# A minibinder on the strands and helices of a transposase

The binder covers a stretch of β-strands, their neighbouring loops and an adjacent helical patch on an IS200/IS605 family transposase from Roseobacteraceae. Much of this surface is aromatic or aliphatic.

Target sequence: MQYDSGKHCVFYHRYHIVWSTKYRYKVLTGGVRLRVRDIIRQVCRENEVDILRGVLSSDHVHMFVSVPPKIAISDLVRRMKGRSSHKVQREFPVLRRRFWGRRFWGRGYFSTTNGAITENIVLQYLENHIADPTDASR

Starting minibinder, 64 residues: SKRRYNMAVKIIRYLVKKIKSGNKDARKIYLRYLAKEIAMLLGLSKEETKEFLKEFAKIFEENQ

In silico complex, binder last:
Amino acid sequence: MQYDSGKHCVFYHRYHIVWSTKYRYKVLTGGVRLRVRDIIRQVCRENEVDILRGVLSSDHVHMFVSVPPKIAISDLVRRMKGRSSHKVQREFPVLRRRFWGRRFWGRGYFSTTNGAITENIVLQYLENHIADPTDASR
Amino acid sequence: SKRRYNMAVKIIRYLVKKIKSGNKDARKIYLRYLAKEIAMLLGLSKEETKEFLKEFAKIFEENQ
Repeated sequence: MQYDSGKHCVFYHRYHIVWSTKYRYKVLTGGVRLRVRDIIRQVCRENEVDILRGVLSSDHVHMFVSVPPKIAISDLVRRMKGRSSHKVQREFPVLRRRFWGRRFWGRGYFSTTNGAITENIVLQYLENHIADPTDASR
Repeated sequence: SKRRYNMAVKIIRYLVKKIKSGNKDARKIYLRYLAKEIAMLLGLSKEETKEFLKEFAKIFEENQ
């Protein structure tokens, strides 16, 4: 549940954020994964973002974060993707050769508020029999 | 159980149709995470969950 901002406090919002490597190449391994993780942590600290949960798979990042209202999610994602792409391509010659200065990450991302939405949807379906668009019978 | 499995399929189909904005690969990644949570909440077995995730992949592609 998100809270409105007040004069005396700032209410943080929680987001799932997901993005992938270009073409879902499995390049987030070994030292690269550790370095990307550290860079993402640094960007989050700089922006007062708290990482509640984070997974770096070989081809994508999935984060659950608490974000101050002053930070647009698109700006946060741009900072994380941009800095990590730039630094890892400089620091890992194999990535520089593979990407030739091109994008390390795929274009775009996905974000949504709050994982509790999943539980609410399941409960609503069980209580109210949310209609399947292709199934008119009950 | 088959009843719980069919319920999981109906719920994920609804979510796949509801969640349309954002990058396709990233959406699929997130929806698969949701599919795993649904399977756990409905108490699907390990084998039922494996089959359900295969079905999710088909449903996702059919609705793009």

The binder's first helix lies against target I121, V122, Y125 and L126. The loop after it meets target R107 through F110, and the second helix covers strand residues including target H16, V18 and F110. All structures here are modelled, and every effect on binding comes from a calculation, not an experiment.

## The binder's loop and second helix

Binder A26, in the second helix, sits against target V18, Y109 and F110. What does A26L do? It is predicted to weaken binding greatly. The binder takes a different pose, in which leucine has no stable contact with the target, suggesting that the original site is too tight for it.

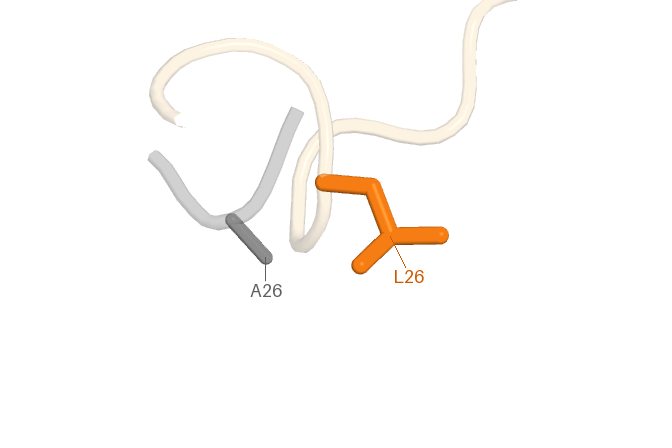
Close-up of A26L, coloured like all the close-ups: old side chain gray, new one orange and any target residues blue. Here and below, any dashes link polar atoms that lie close in one sampled model; the description keeps to bonds found in a majority of the models.

Binder G22, in the loop, only grazes target Y109. How does the added methyl group of G22A fare? Predicted affinity falls steeply, and the binder cannot be placed reliably. So faint a contact does not explain this; the loop may need a backbone shape that glycine adopts more easily.

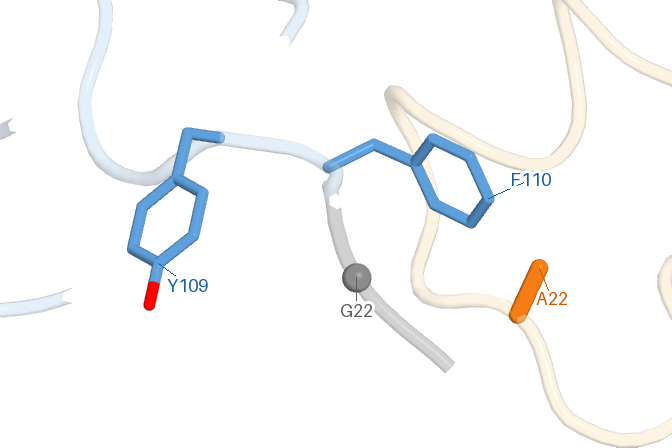
G22A with target Y109 and F110.

Binder D25, early in the second helix, rests against target R24. What follows from D25Y? Predicted affinity is far lower, with no dependable model of the complex. Trading a small acid for a bulky ring may crowd the site and sacrifice attraction to the arginine.

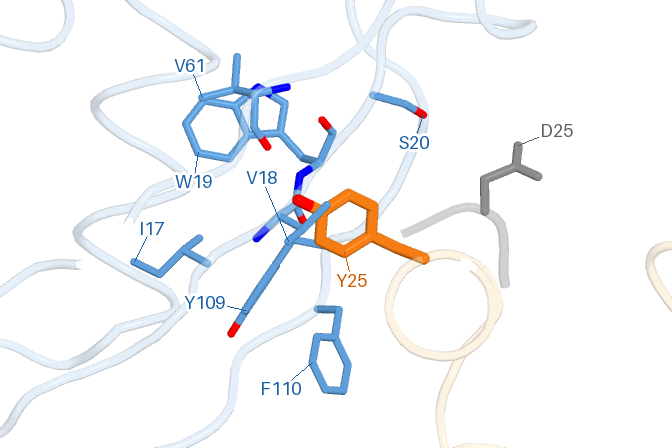
D25Y with target V18, W19, S20, Y109 and F110.

One turn along, binder I29 touches target V18, R24 and H60. What about I29W? The edit is predicted to impair binding severely and leaves the pose uncertain. Tryptophan is probably too large for this space. The starting design remains the incumbent, the best so far and the basis for the next candidate.

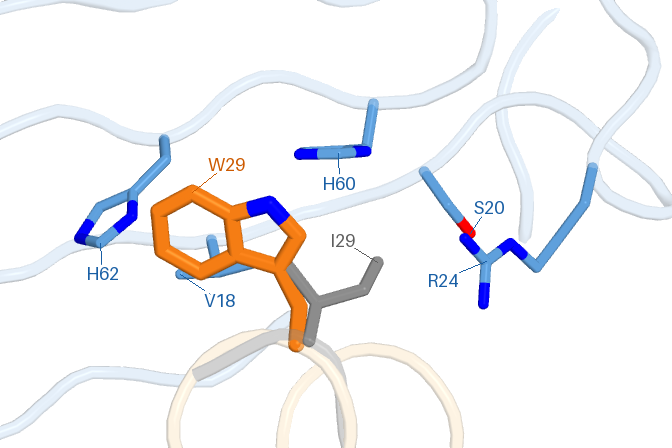
I29W with target V18, R24, H60 and H62.

## The target's helical patch

In the first helix, binder Y14 leans on target I121. What happens with Y14K? Predicted affinity rises, and this candidate becomes the incumbent. Lysine hydrogen-bonds to target Y125, while binder M7, I11 and I38 gain contacts with target H129, I121 and T118, respectively. The slimmer, flexible side chain may let both helices settle closer.

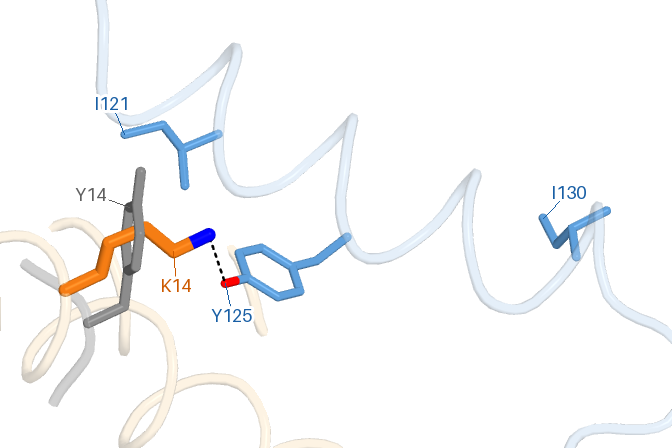
Y14K with target I121, Y125 and I130.

## The strand surface and its rim

In this incumbent, binder Y30 reaches from the second helix to target H16, V18, H62, F110 and T112. What does removing its hydroxyl with Y30F do? Predicted affinity drops sharply, and no trustworthy pose emerges. Since the ring is retained, the hydroxyl appears important, perhaps as a hydrogen-bonding group.

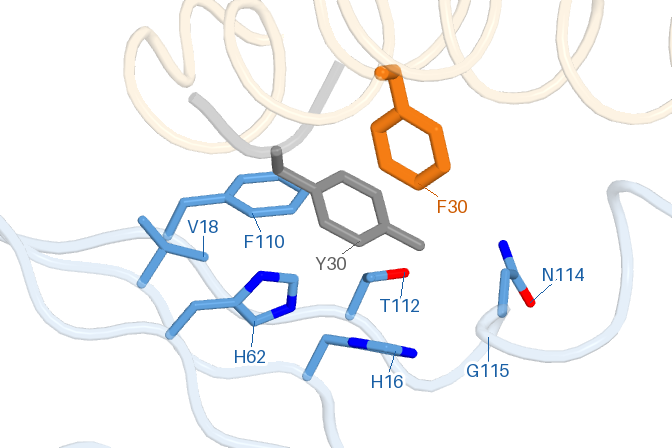
Y30F with target H16, V18, F110, T112 and N114.

Binder I29 still lies against target V18, R24 and H60. How does I29Y compare? It is predicted to weaken binding. Tyrosine keeps target H60 and hydrogen-bonds to target D59, and binder D25 gains a salt bridge to target R24. These gains apparently do not repay the loss of isoleucine's packing on target V18 and R24.

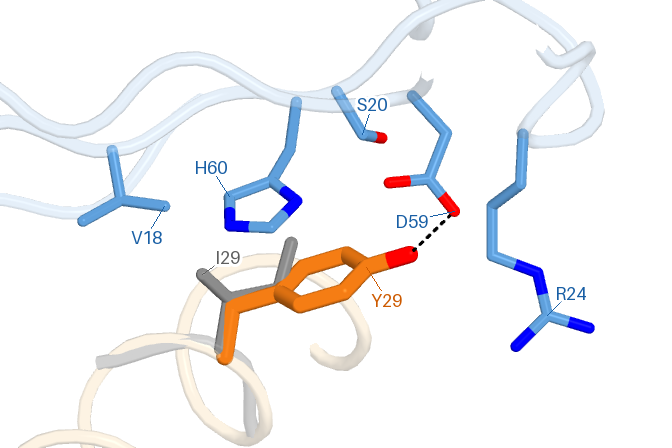
I29Y with target V18, R24, D59 and H60.

What if D25R reverses the binder's charge where it touches target R24? Predicted affinity is lower than the incumbent's. The new arginine still contacts target R24, so repulsion between neighbouring positive charges is a plausible cause.

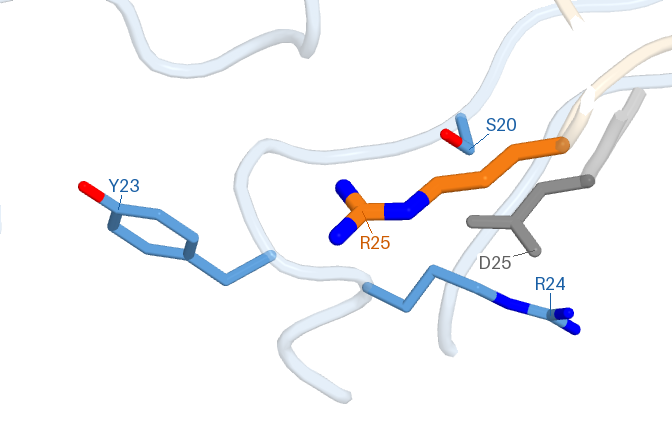
D25R with target S20, Y23 and R24.

Binder Y30 spans the strands around target H16, V18 and F110. What comes of Y30V? The candidate has much lower predicted affinity and no reliable placement. Valine offers neither the reach nor the hydroxyl of tyrosine, again suggesting that hydrophobicity alone is not enough here.

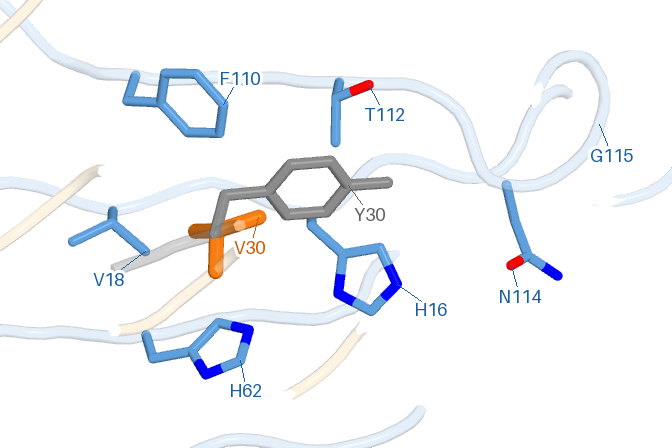
Y30V with target H16, V18, H62, F110 and T112.

## The binder's first helix and loop

Binder I11, in the first helix, nestles among target I121, V122 and Y125. How does I11Y turn out? It is predicted to impair binding greatly, and the arrangement of the complex becomes uncertain. A long, rigid ring with a polar tip probably fits this hydrophobic patch poorly.

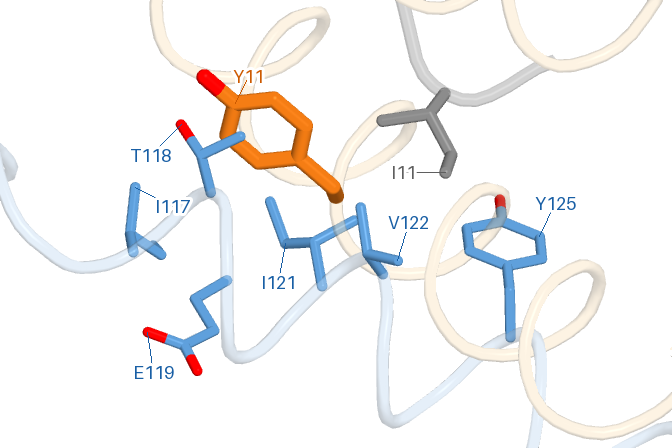
I11Y with target T118, I121, V122 and Y125.

Binder S21, in the loop, just brushes target F110. What is the effect of S21G? It is predicted to strengthen binding, and joins Y14K in the incumbent. Glycine touches target F110 just as lightly, and binder D25 loses its contact with target R24. The contacts do not explain the gain, though glycine may ease the turn.

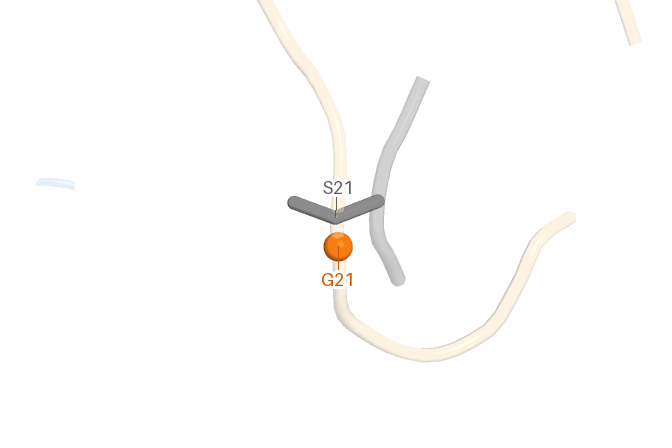
S21G, with no target residue near enough to draw.

Near the start of the first helix, binder R3 skims target D135 and S137. What does R3M bring? Predicted affinity is about the same, so the incumbent stays. Methionine makes only a glancing contact with target D135, and the charge seems to contribute little in this candidate's setting.

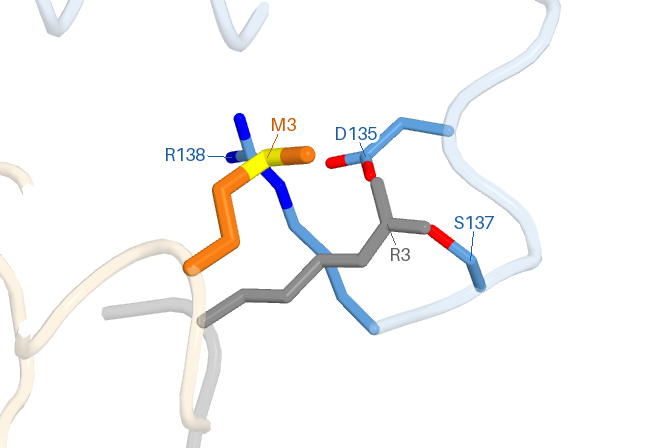
R3M with target D135, S137 and R138.

## Around target Y109 and F110

Binder R27, in the second helix, lies on target F110. What does the same substitution do here, as R27M? Predicted affinity falls. Methionine still touches the ring, but may miss the attraction that a positively charged arginine can have for an aromatic face.

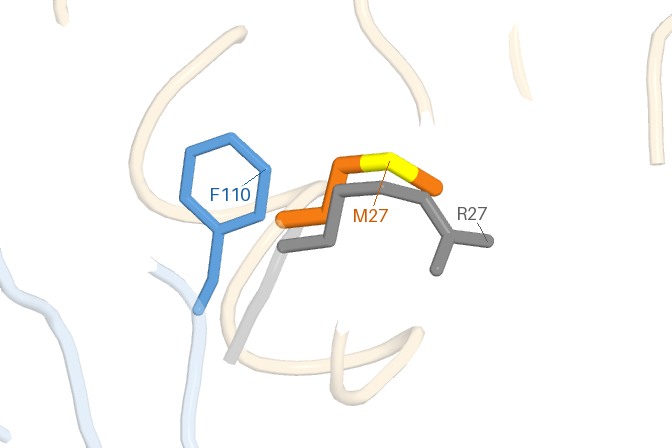
R27M with target F110.

Binder A26 remains against target V18, Y109 and F110. Where does A26I lead? Predicted affinity is far lower. Isoleucine keeps those neighbours and adds target W19, but binder N23 loses its packing on target G108 and its hydrogen bonds to the backbones of target R107 and Y109. The added bulk seems to push the loop away.

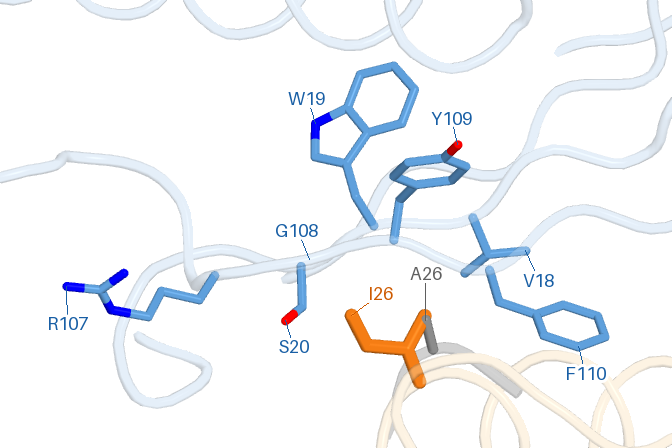
A26I with target V18, W19, Y109 and F110.

Binder K20, in the loop, hardly reaches target F110. What about K20L? Predicted affinity holds roughly steady, and the edit is not kept. Leucine is similarly remote from the ring, so it probably buries little new surface.

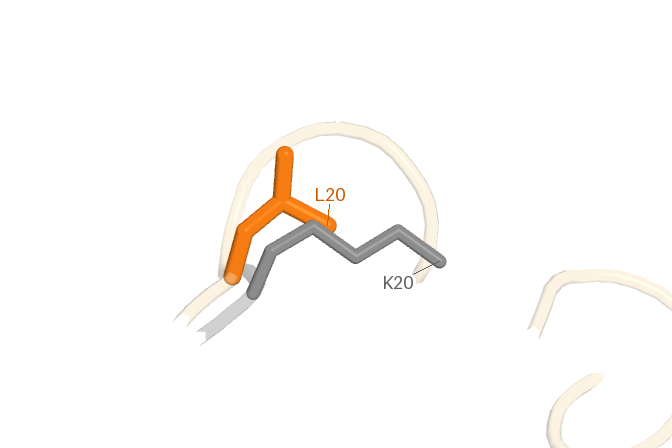
K20L, with no target residue near enough to draw.

Binder N23, also in the loop, contacts target G108 and Y109. Its side chain hydrogen-bonds to the backbone of target R107, and its backbone to that of target Y109. What does N23A do? It is predicted to improve binding and enters the incumbent. The bond to target R107 is gone, but the packing and the backbone pairing survive. Perhaps that bond never repaid the cost of stripping water from asparagine.

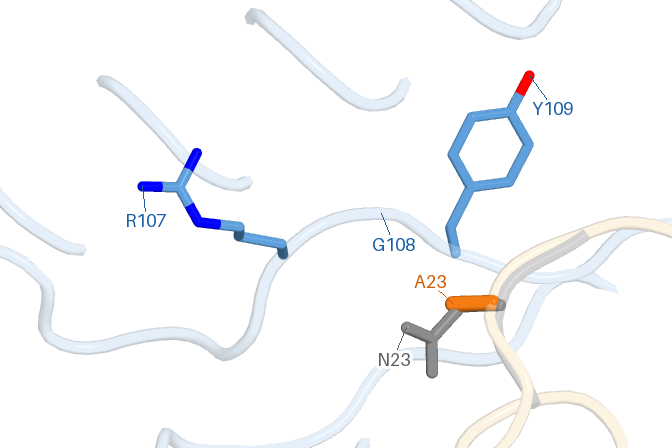
N23A with target R107, G108 and Y109.

## The binder's third helix

Binder E51, in the third helix, has no persistent contact with the target. How does E51I fare? Predicted affinity is essentially unchanged, and the incumbent stands. Isoleucine makes no lasting contact either. Elsewhere, binder L15 gains target I117, while binder I38 and L42 lose target V122 and L126, respectively, shifts that may offset one another.

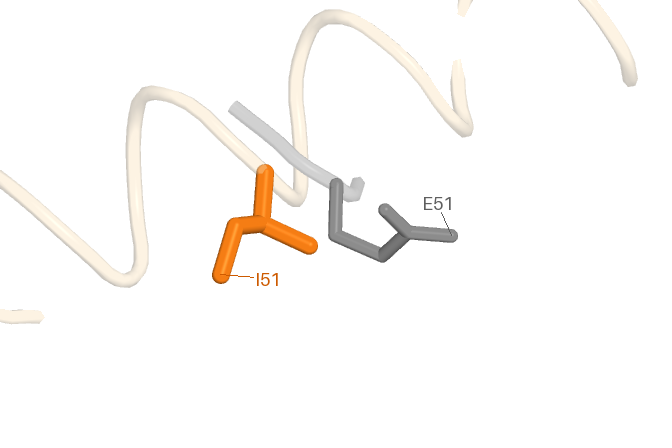
E51I, with no target residue near enough to draw.

## The whole interface

The best design is Y14K+S21G+N23A, with far higher predicted affinity than the start and a confidently modelled interface.

Its sequence: SKRRYNMAVKIIRKLVKKIKGGAKDARKIYLRYLAKEIAMLLGLSKEETKEFLKEFAKIFEENQ

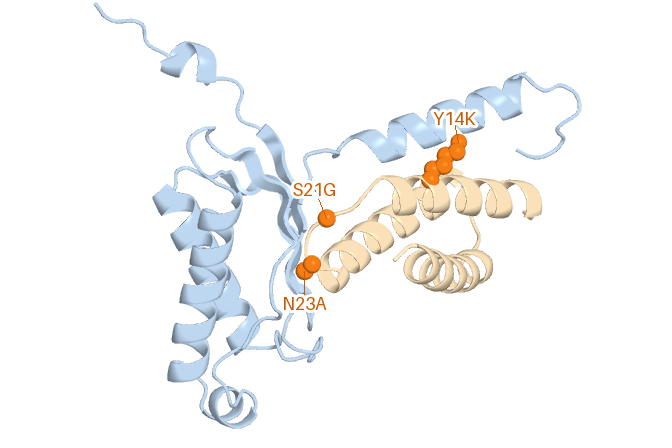
The final complex, with the target pale blue, the binder pale orange and the side chains that differ from the start as orange spheres.

On the target's strands, the predictions favor tyrosine at binder position 30. In the final model it covers target H16, V18, F110 and T112 and hydrogen-bonds to the backbone of target N114, which may explain why neither phenylalanine nor valine replaces it. Around it they favor the binder's small A26, aliphatic I29 and positively charged R27. Binder I19 and Y33, never varied, extend this contact.

On the target's helical patch, they favor isoleucine at binder position 11 and lysine at 14 over tyrosine at either, although K14 is not among the final model's main contacts. Binder M7, I38, L41 and L42, also never varied, supply further hydrophobic packing.

In the binder's loop, the predictions favor small residues: glycine at 21 and 22, and alanine at 23 with its backbone paired to target Y109. They disfavor extra bulk at binder positions 11, 22, 26 and 29, tyrosine or arginine in place of binder D25, and any loss of the hydroxyl on binder Y30.